Reading antibody variants against a periplasmic divalent cation tolerance protein

A tryptophan on a strand is the most distinctive residue of this site on the target, a bacterial periplasmic divalent cation tolerance protein. The site also holds other aromatic rings, several leucines and many glutamates. The binder is an antibody Fv. All structures and outcomes here are computed predictions, unconfirmed by experiment.

Target sequence: MPAEQYMVYCTCPDETVAREVAGNLVERRLAACVNIVPGLTSVFFWEGEAQAEPEVLLLIKTSASAYPALEQAILELHPYELPEIVGVPLEKGLPGFLHWIHMETRGEAQDDDTEEDASDPHTR

Starting design: VH: QVQLVQSGAEVKKPGASVKVSCKASGYLVGYAIINWVRQAPGQGLEWMGEIKLLNGVTYYDEKFQGRVTMTRDTSISTAYMELSRLRSDDTAVYYCARLGLRRDYSLAYWGQGTTVTVSS VL: DIQMTQSPSFLSASVGDRVTITCRASQSISDYLAWYQQKPEKAPKRLIYKASRLASGVPSRFSGSGSGTEFTLTISSLQPEDFATYYCQQNNSKPLTFGQGTKLEIK

Here is the predicted structure of the unmutated complex.
């Protein structure tokens, strides 16, 4: 059976891009949560030499149903020609957390567009 | 290898439009981000905008907003830049350029340039 | 928009000289700075990206340095083929902007 929730890894050149991408994905309900992890060093071959570049890692919690729109949103915002966007299925997790990811990534809230979001407890 | 080949020189009257093509080839060409840069005679380089070949998303310099349209045809890996309501000060060489791969936004690959002359 | 100011606008030098061209940004651009060389009637050619990274096929006599608002391009020992116009360009934010250029000619 295909997984319903995914952890998506995406690398960004700096925290400014990372914050713009993360904020956009959450605001559009394409991701339930995005961790912004500084201190990444990316090592890769370029023109026959190993390169080492500082980057920022996004850990994106999303659903299978939101993933196509999430990928498109990243492609619109990300400055790289070929952004790193790699999904790993969440085979196991705390059931309430996995359910929360599903609920927060339905793309559209029933009545939330016309109301203040009273269900937001996670600012601490 | 990455290569950009542009359409030939154009001579236009004021008020007309010009459409320049840029055929891209090479590694991961479908992901290319094509930039357009112009250079008036004896002048410096001026960025006009970009288009992503993958999805057609564009960004235009405000200076050209309303006069420039960038499009692409993915079946032939070709980007287009159309500039309308031409004026004599639009006379320039128009370049297409592709970003470098990975983590840099610099213009690594350039087309040969297309001379557009706008004269009465 | 981020303005890029090059100095000098014009430079006369001899083969073998060490030359330095500077580029100043109107606000911080981190290290998102490229240098291009352009010869008459030719497309620009990228020399340096990310302020200090040498592009493929570019001779090691070219080097770049700087971050934030101040950047330099250095040619350690000028060769006959280096007489050209040089442009810096910021690629930190759109619109991308170029310096006015530095014309380097033979003394």
């Amino acid at each position: 059976m295909p997984a319903e929730q995914y952890m998506v890894y995406c690398t960004c050149p700096d925290e400014t891009v990372a914050r713009e991408v993360a904020g956009n994905l959450v605001e559009r309900r394409l991701a339930a949560c995005v961790n912004i992890v500084p201190g990444l060093t990316s090592v890769f071959f370029w023109e026959g030499e190993a390169q080492a570049e500082p980057e920022v890692l996004l850990l994106i919690k999303t659903s299978a149903s939101a993933y196509p729109a999430l990928e498109q949103a990243i492609l619109e915002l990300h400055p790289y020609e070929l952004p790193e966007i790699v999904g790993v299925p969440l085979e196991k997790g705390l059931p309430g957390f996995l359910h929360w990811i599903h609920m927060e990534t339905r793309g559209e809230a029933q009545d939330d567009d016309t109301e203040e979001d009273a269900s937001d407890p996670h600012t601490r | 290898q990455v290569q950009l080949v542009q359409s030939g020189a154009e001579v236009k009257k004021p008020g007309a439009s010009v459409k320049v093509s840029c055929k891209a080839s090479g590694y991961l060409v479908g992901y290319a981000i094509i930039n357009w840069v112009r250079q008036a005679p004896g002048q410096g380089l001026e960025w006009m905008g970009e288009i992503k070949l993958l999805n057609g998303v564009t960004y235009y310099d405000e200076k050209f907003q309303g006069r420039v349209t960038m499009t692409r045809d993915t079946s032939i890996s070709t980007a287009y830049m159309e500039l309308s309501r031409l004026r004599s000060d639009d006379t320039a060489v128009y370049y297409c350029a592709r970003l470098g791969l990975r983590r840099d936004y610099s213009l690594a690959y350039w087309g040969q340039g297309t001379t557009v002359t706008v004269s009465s | 928009d981020i303005q890029m100011t090059q100095s000098p606008s014009f430079l006369s030098a001899s083969v073998g000289d060490r030359v330095t061209i500077t580029c100043r940004a109107s606000q911080s651009i981190s290290d998102y700075l490229a240098w291009y060389q352009q010869k008459p009637e030719k497309a620009p050619k990228r020399l340096i990206y990310k302020a200090s990274r040498l592009a493929s096929g570019v001779p090691s006599r070219f080097s770049g340095s700087g971050s934030g608002t101040e950047f330099t391009l250095t040619i350690s020992s000028l060769q006959p083929e280096d007489f050209a116009t040089y442009y810096c360009q910021q690629n930190n934010s759109k619109p991308l902007t170029f310096g006015q250029g530095t014309k380097l000619e033979i003394k």

Numbering runs sequentially along each chain, not by an antibody scheme. Binder residues are marked heavy or light, and unmarked ones belong to the target. Each variant is made from and compared with the working design, the best so far.

1. Problem: What follows from heavy Tyr27Asn/Tyr31Phe/Leu101Pro/Tyr105Ile, spread across CDR-H1 and CDR-H3? Solution: Predicted binding is stronger, and this becomes the working design. Heavy Leu101 only grazed Glu81, whereas the proline rests against Phe44 and Trp46 in a shifted pose. Heavy Asn27 newly reaches Trp46, heavy Phe31 stays on Leu82, and heavy Ile105 keeps Pro79 and Tyr80 but leaves Pro13. Covering the aromatic rings may help, though no single swap can take the credit.

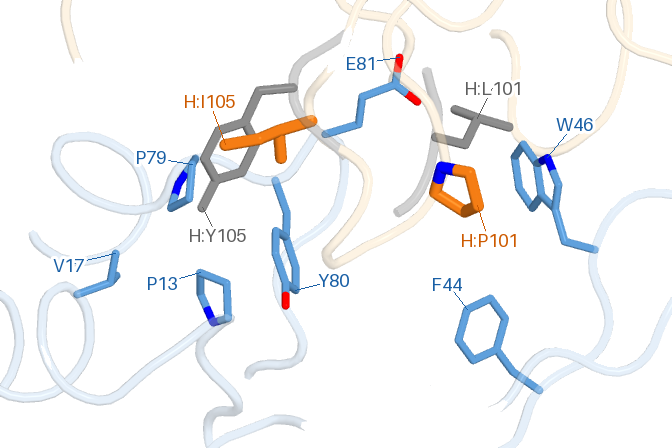
Heavy Tyr105Ile/Leu101Pro, with old side chains in gray, new ones in orange, and target residues including Phe44, Trp46, Pro79 and Tyr80 in blue. The close-ups each come from a single predicted structure, whose polar contacts are dashed; some don't hold up in repeat predictions, and the text doesn't count them.

2. Problem: How does heavy Arg103Tyr, in CDR-H3, fare? Solution: The modelled interface deteriorates. The arginine forms a salt bridge with Glu53 and a hydrogen bond to the Pro54 backbone. Tyrosine instead lies against Phe44, Glu53 and Tyr80, and the pose moves. Packing by a neutral ring seems a poor substitute for positive charge on this acidic surface.

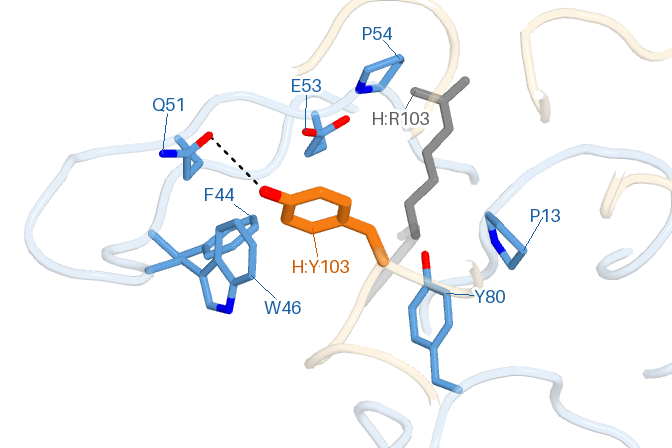
Heavy Arg103Tyr with target Phe44, Glu53, Pro54 and Tyr80.

3. Problem: What does light Arg53Lys do in CDR-L2? Solution: Predicted binding is about the same, so arginine stays. Lysine preserves the salt bridge to the target's Glu53 but drops a hydrogen bond to the Ala52 backbone, suggesting that the charge pair matters more.

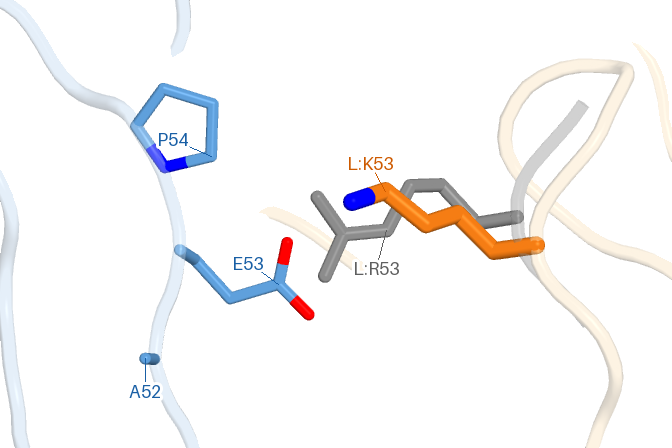
Light Arg53Lys beside target Ala52, Glu53 and Pro54.

4. Problem: What happens when light Asp31Arg reverses a charge in CDR-L1? Solution: This variant is expected to be a weaker binder. The aspartate sits near the similarly charged Asp14, but arginine finds no lasting partner. The pose shifts, and heavy Gln1 and heavy Val2 leave Glu47. That rearrangement may outweigh any relief from repulsion.

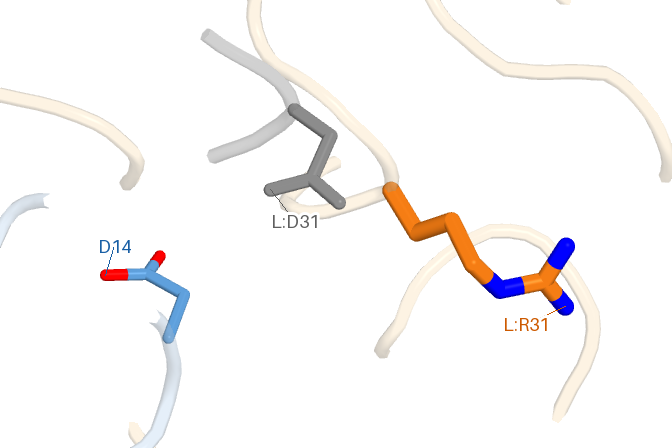
Light Asp31Arg with target Asp14.

5. Problem: How does the design respond to heavy Ile33Lys in CDR-H1? Solution: Predicted binding weakens. Lysine retains the packing and main-chain hydrogen bond with Glu81 and adds bonds to the backbones of His78, Pro79 and Tyr80. However, heavy Arg103 loses its bond to Tyr80, and light Lys50 its salt bridge to Asp14. The new bonds may not repay these losses and the cost of stripping water from lysine.

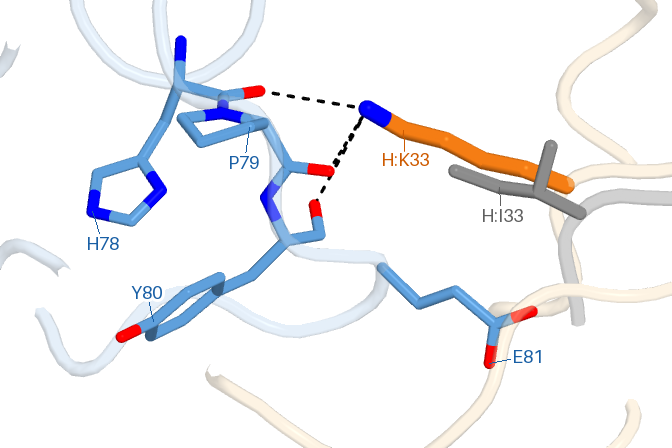
Heavy Ile33Lys with target His78, Pro79, Tyr80 and Glu81.

6. Problem: What comes of heavy Arg102Ile in CDR-H3? Solution: The modelled interface improves, and the swap is carried forward. Arginine's salt bridges to Glu55 and Glu84 go, while isoleucine settles against Phe44 and Trp46. In the new pose, heavy Arg103 takes over those glutamates, and heavy Lys52 gains hydrogen bonds to the backbones of Glu76 and His78. The loop appears to divide its work better, with hydrocarbon on the rings and charge on the acids.

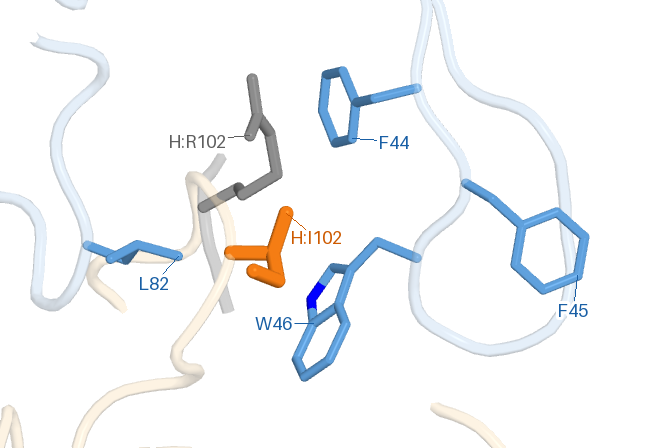
Heavy Arg102Ile, with the old binder laid onto the new pose, near target Phe44, Phe45, Trp46 and Leu82.

7. Problem: What is the effect of heavy Asn55Arg/Arg103Thr/Asp104Gln together with light Arg53Glu? Solution: Predicted binding is far weaker. Heavy Thr103 still packs but forfeits the salt bridges to Glu55 and Glu84, and the light swap breaks the one to Glu53. Heavy Gln104 gains a hydrogen bond to Glu53, while heavy Arg55, in CDR-H2, holds nothing steadily. Lost charge pairing is a plausible cause, although the pose shifts and the swaps cannot be separated.

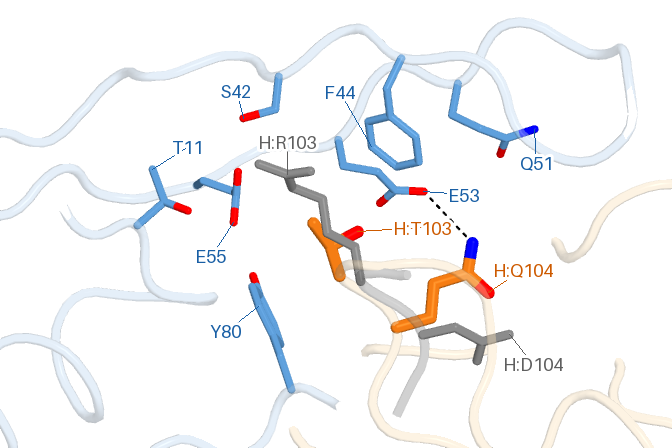
Heavy Arg103Thr/Asp104Gln with target Phe44, Glu53, Glu55 and Tyr80.

8. Problem: What does adding a hydroxyl through heavy Phe31Tyr do? Solution: The modelled interface is essentially unchanged, and phenylalanine remains. Either ring lies against Glu81 and Leu82, so the hydroxyl appears to matter little.

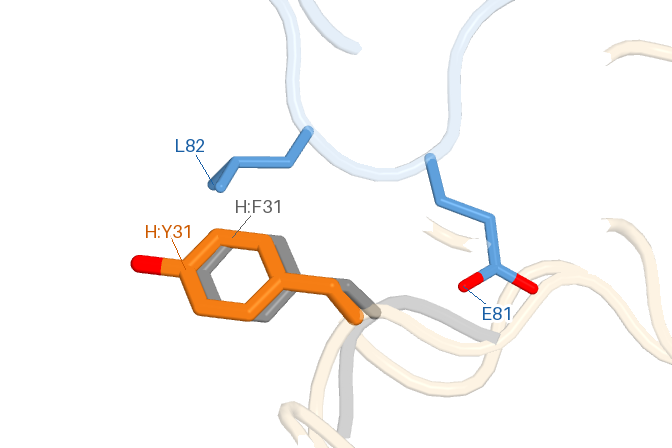
Heavy Phe31Tyr beside target Glu81 and Leu82.

9. Problem: How does heavy Ile33Asn/Lys52Gln fare alongside light Tyr32Lys/Lys50Asp? Solution: A much weaker binder is expected. In CDR-H2, heavy Lys52 bonds to the backbones of Leu75, Glu76 and His78 at a helix end, but glutamine keeps only Leu75. Light Asp50 puts a negative charge near Glu53, where there was a salt bridge. Heavy Asn33 still holds Glu81, while light Lys32 lacks tyrosine's hydrogen bond to Asp14. Any of these losses could contribute.

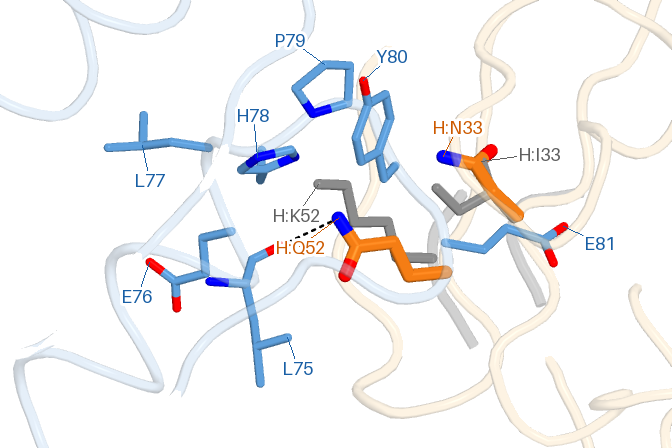
Heavy Lys52Gln/Ile33Asn with the target stretch from Leu75 to Glu81.

10. Problem: Where does heavy Ile102Glu lead? Solution: It leads to weaker predicted binding. Glutamate touches Phe44 and Trp46 as isoleucine does, but a carboxylate probably suits those rings poorly, especially on an acidic target. Light-chain hydrogen bonds to the Pro13 and Ala52 backbones also disappear.

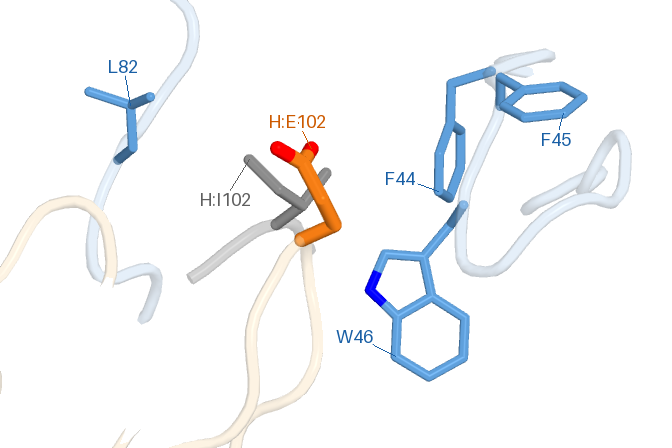
Heavy Ile102Glu with target Phe44, Phe45, Trp46 and Leu82.

11. Problem: What results from heavy Phe31His/Pro101Met/Ile102Tyr plus light Lys50Asn? Solution: The modelled interface deteriorates. Heavy Met101 stays on Trp46 but lacks proline's backbone-to-backbone hydrogen bond with Leu82. Heavy His31 leaves Glu81, and light Asn50 reduces the Glu53 salt bridge to a glancing touch. Heavy Tyr102 still covers Phe44 and Trp46. With these changes arriving together, none can be singled out.

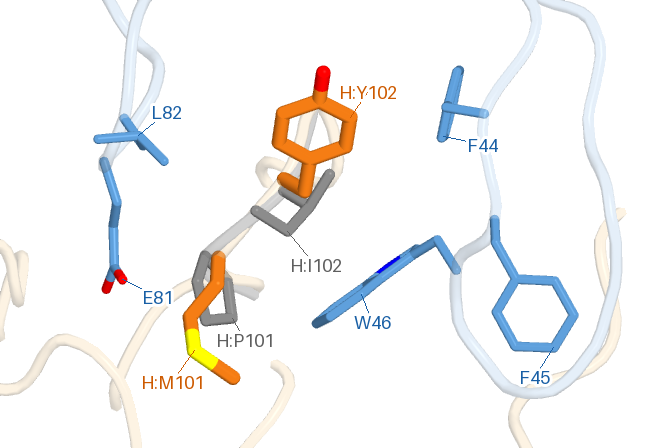
Heavy Ile102Tyr/Pro101Met with target Phe44, Trp46, Glu81 and Leu82.

12. Problem: What happens when heavy Leu54Ile moves a side-chain branch in CDR-H2? Solution: The variant is expected to be a stronger binder and becomes the working design. Leucine packs against Leu75, which isoleucine only brushes. Elsewhere, heavy Arg103 gains a hydrogen bond to Thr11, while light Tyr32 loses its bond to Pro13 and its packing on Asp14. These contacts do not clearly explain the gain.

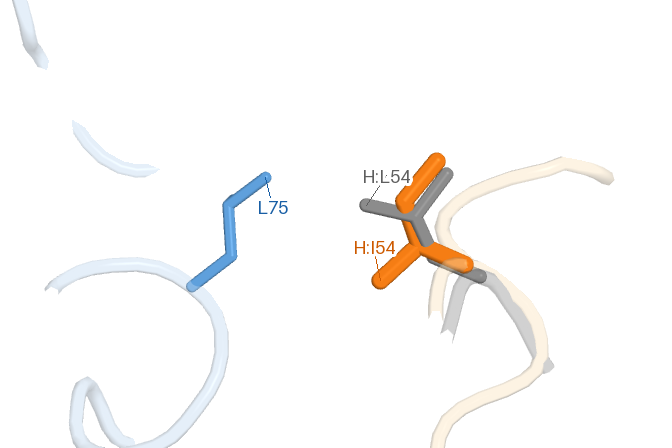
Heavy Leu54Ile with target Leu75.

13. Problem: How does lengthening a CDR-H3 acid with heavy Asp104Glu turn out? Solution: Predicted binding is weaker. In the working design, the aspartate now packs against Trp46 and hydrogen-bonds to it, despite the nearby negative charge of Glu47. Glutamate loses Trp46 yet stays near Glu47, and light Arg46 loses its salt bridge to that residue. The shorter side chain probably fits the local geometry better.

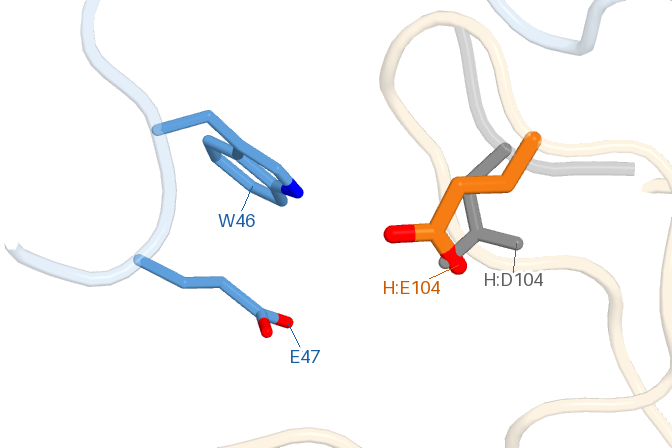
Heavy Asp104Glu with target Trp46 and Glu47.

14. Problem: What does the larger ring of heavy Phe31Trp bring? Solution: With this swap the modelled interface deteriorates. Tryptophan keeps Leu82 but trades Glu81 for Leu75. Hydrogen bonds from heavy Pro101 to Leu82 and from heavy Arg103 to Thr11 vanish, suggesting that the extra bulk disturbs how CDR-H3 sits.

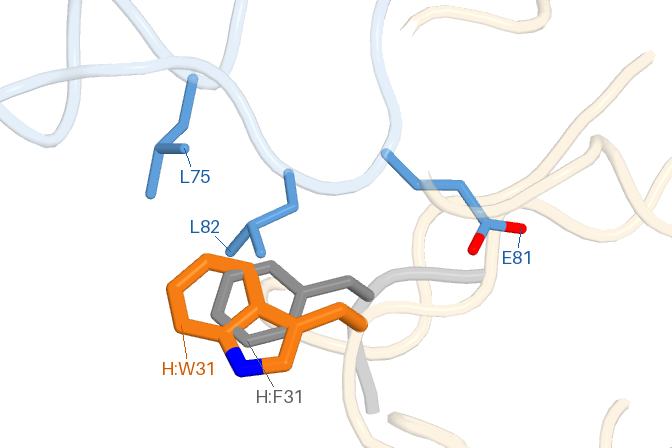
Heavy Phe31Trp with target Leu75, Glu81 and Leu82.

15. Problem: What does removing a hydroxyl through light Tyr32Phe do in CDR-L1? Solution: Predicted binding holds about level, and tyrosine is retained. A hydrogen bond to Asp14 gives way to packing against Pro13. Either the exchange is roughly even or neither contact counts for much.

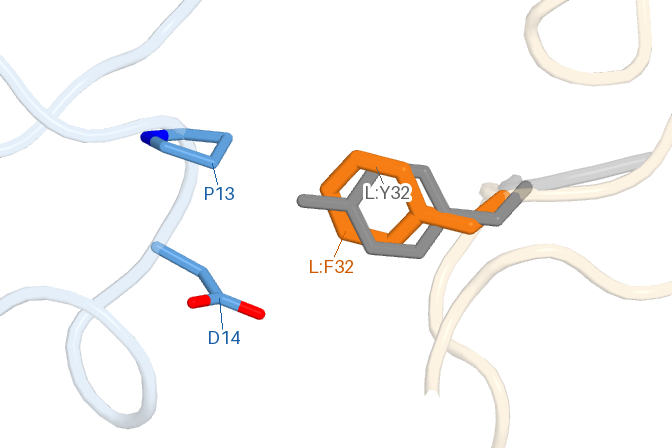
Light Tyr32Phe beside target Pro13 and Asp14.

16. Problem: What follows when heavy Asp104Val replaces an acid with a hydrophobic side chain? Solution: The modelled interface deteriorates sharply. Valine removes the negative charge near Glu47, but it gives up the hydrogen bond and packing with Trp46 and merely skims Glu53. Heavy Pro101 also loses its bond to Leu82, and heavy Ile102 leaves Phe44. Aspartate may therefore help position the whole loop.

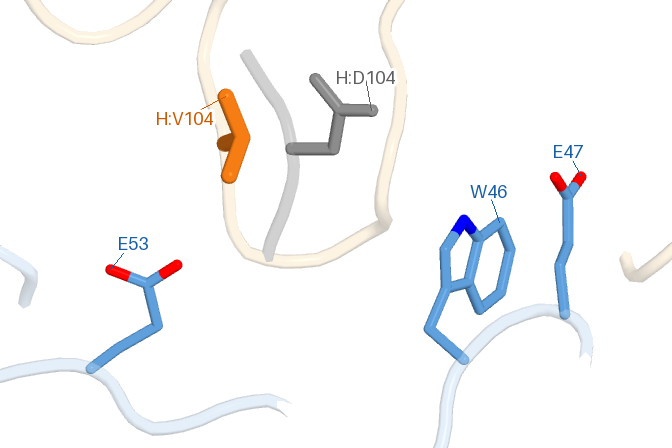
Heavy Asp104Val with target Trp46, Glu47 and Glu53.

The best design overall is variant 12, which carries heavy Tyr27Asn/Tyr31Phe/Leu54Ile/Leu101Pro/Arg102Ile/Tyr105Ile and an unchanged light chain. Its predicted binding is far stronger than that of the start, and its interface is modelled with confidence.

Final design: VH: QVQLVQSGAEVKKPGASVKVSCKASGNLVGFAIINWVRQAPGQGLEWMGEIKLINGVTYYDEKFQGRVTMTRDTSISTAYMELSRLRSDDTAVYYCARLGPIRDISLAYWGQGTTVTVSS VL: DIQMTQSPSFLSASVGDRVTITCRASQSISDYLAWYQQKPEKAPKRLIYKASRLASGVPSRFSGSGSGTEFTLTISSLQPEDFATYYCQQNNSKPLTFGQGTKLEIK

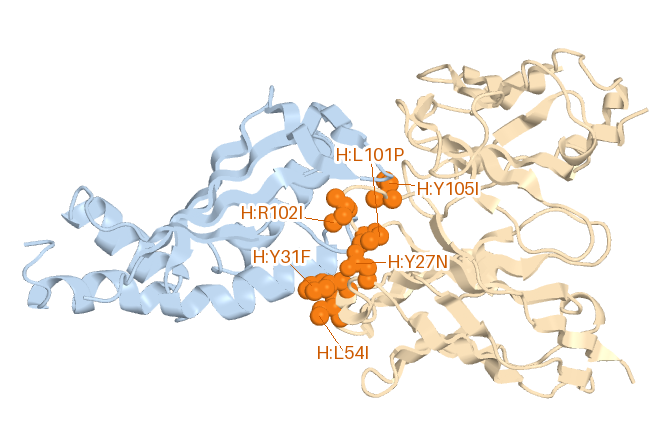
The whole final complex, with the target in pale blue, the binder in pale orange, and side chains that differ from the start as orange spheres.

Against this target, the predictions favor a CDR-H3 that combines compact nonpolar side chains with well-placed charge. Heavy Pro101 and heavy Ile102 together cover Phe44 and Trp46, while heavy Ile105 rests on Pro79 and Tyr80. Between them, heavy Arg103 pairs with Glu55 and Glu84, and the short heavy Asp104 bonds to Trp46.

Around that core, the favored design holds Glu81 with heavy Ile33, heavy Arg98 and heavy Leu99, and the helix end with heavy Lys52. Phenylalanine or tyrosine suits heavy position 31, and isoleucine is preferred to leucine at heavy position 54. Positive side chains at light positions 50 and 53 meet the target's Glu53, while light position 32 accepts tyrosine or phenylalanine.

On the heavy chain, the predictions argue against charge at position 102, tyrosine at 103, glutamate or valine at 104, tryptophan at 31 and lysine at 33. They also disfavor arginine at light position 31. Even on so acidic a site, they favor keeping well-paired positive charges over simply adding more.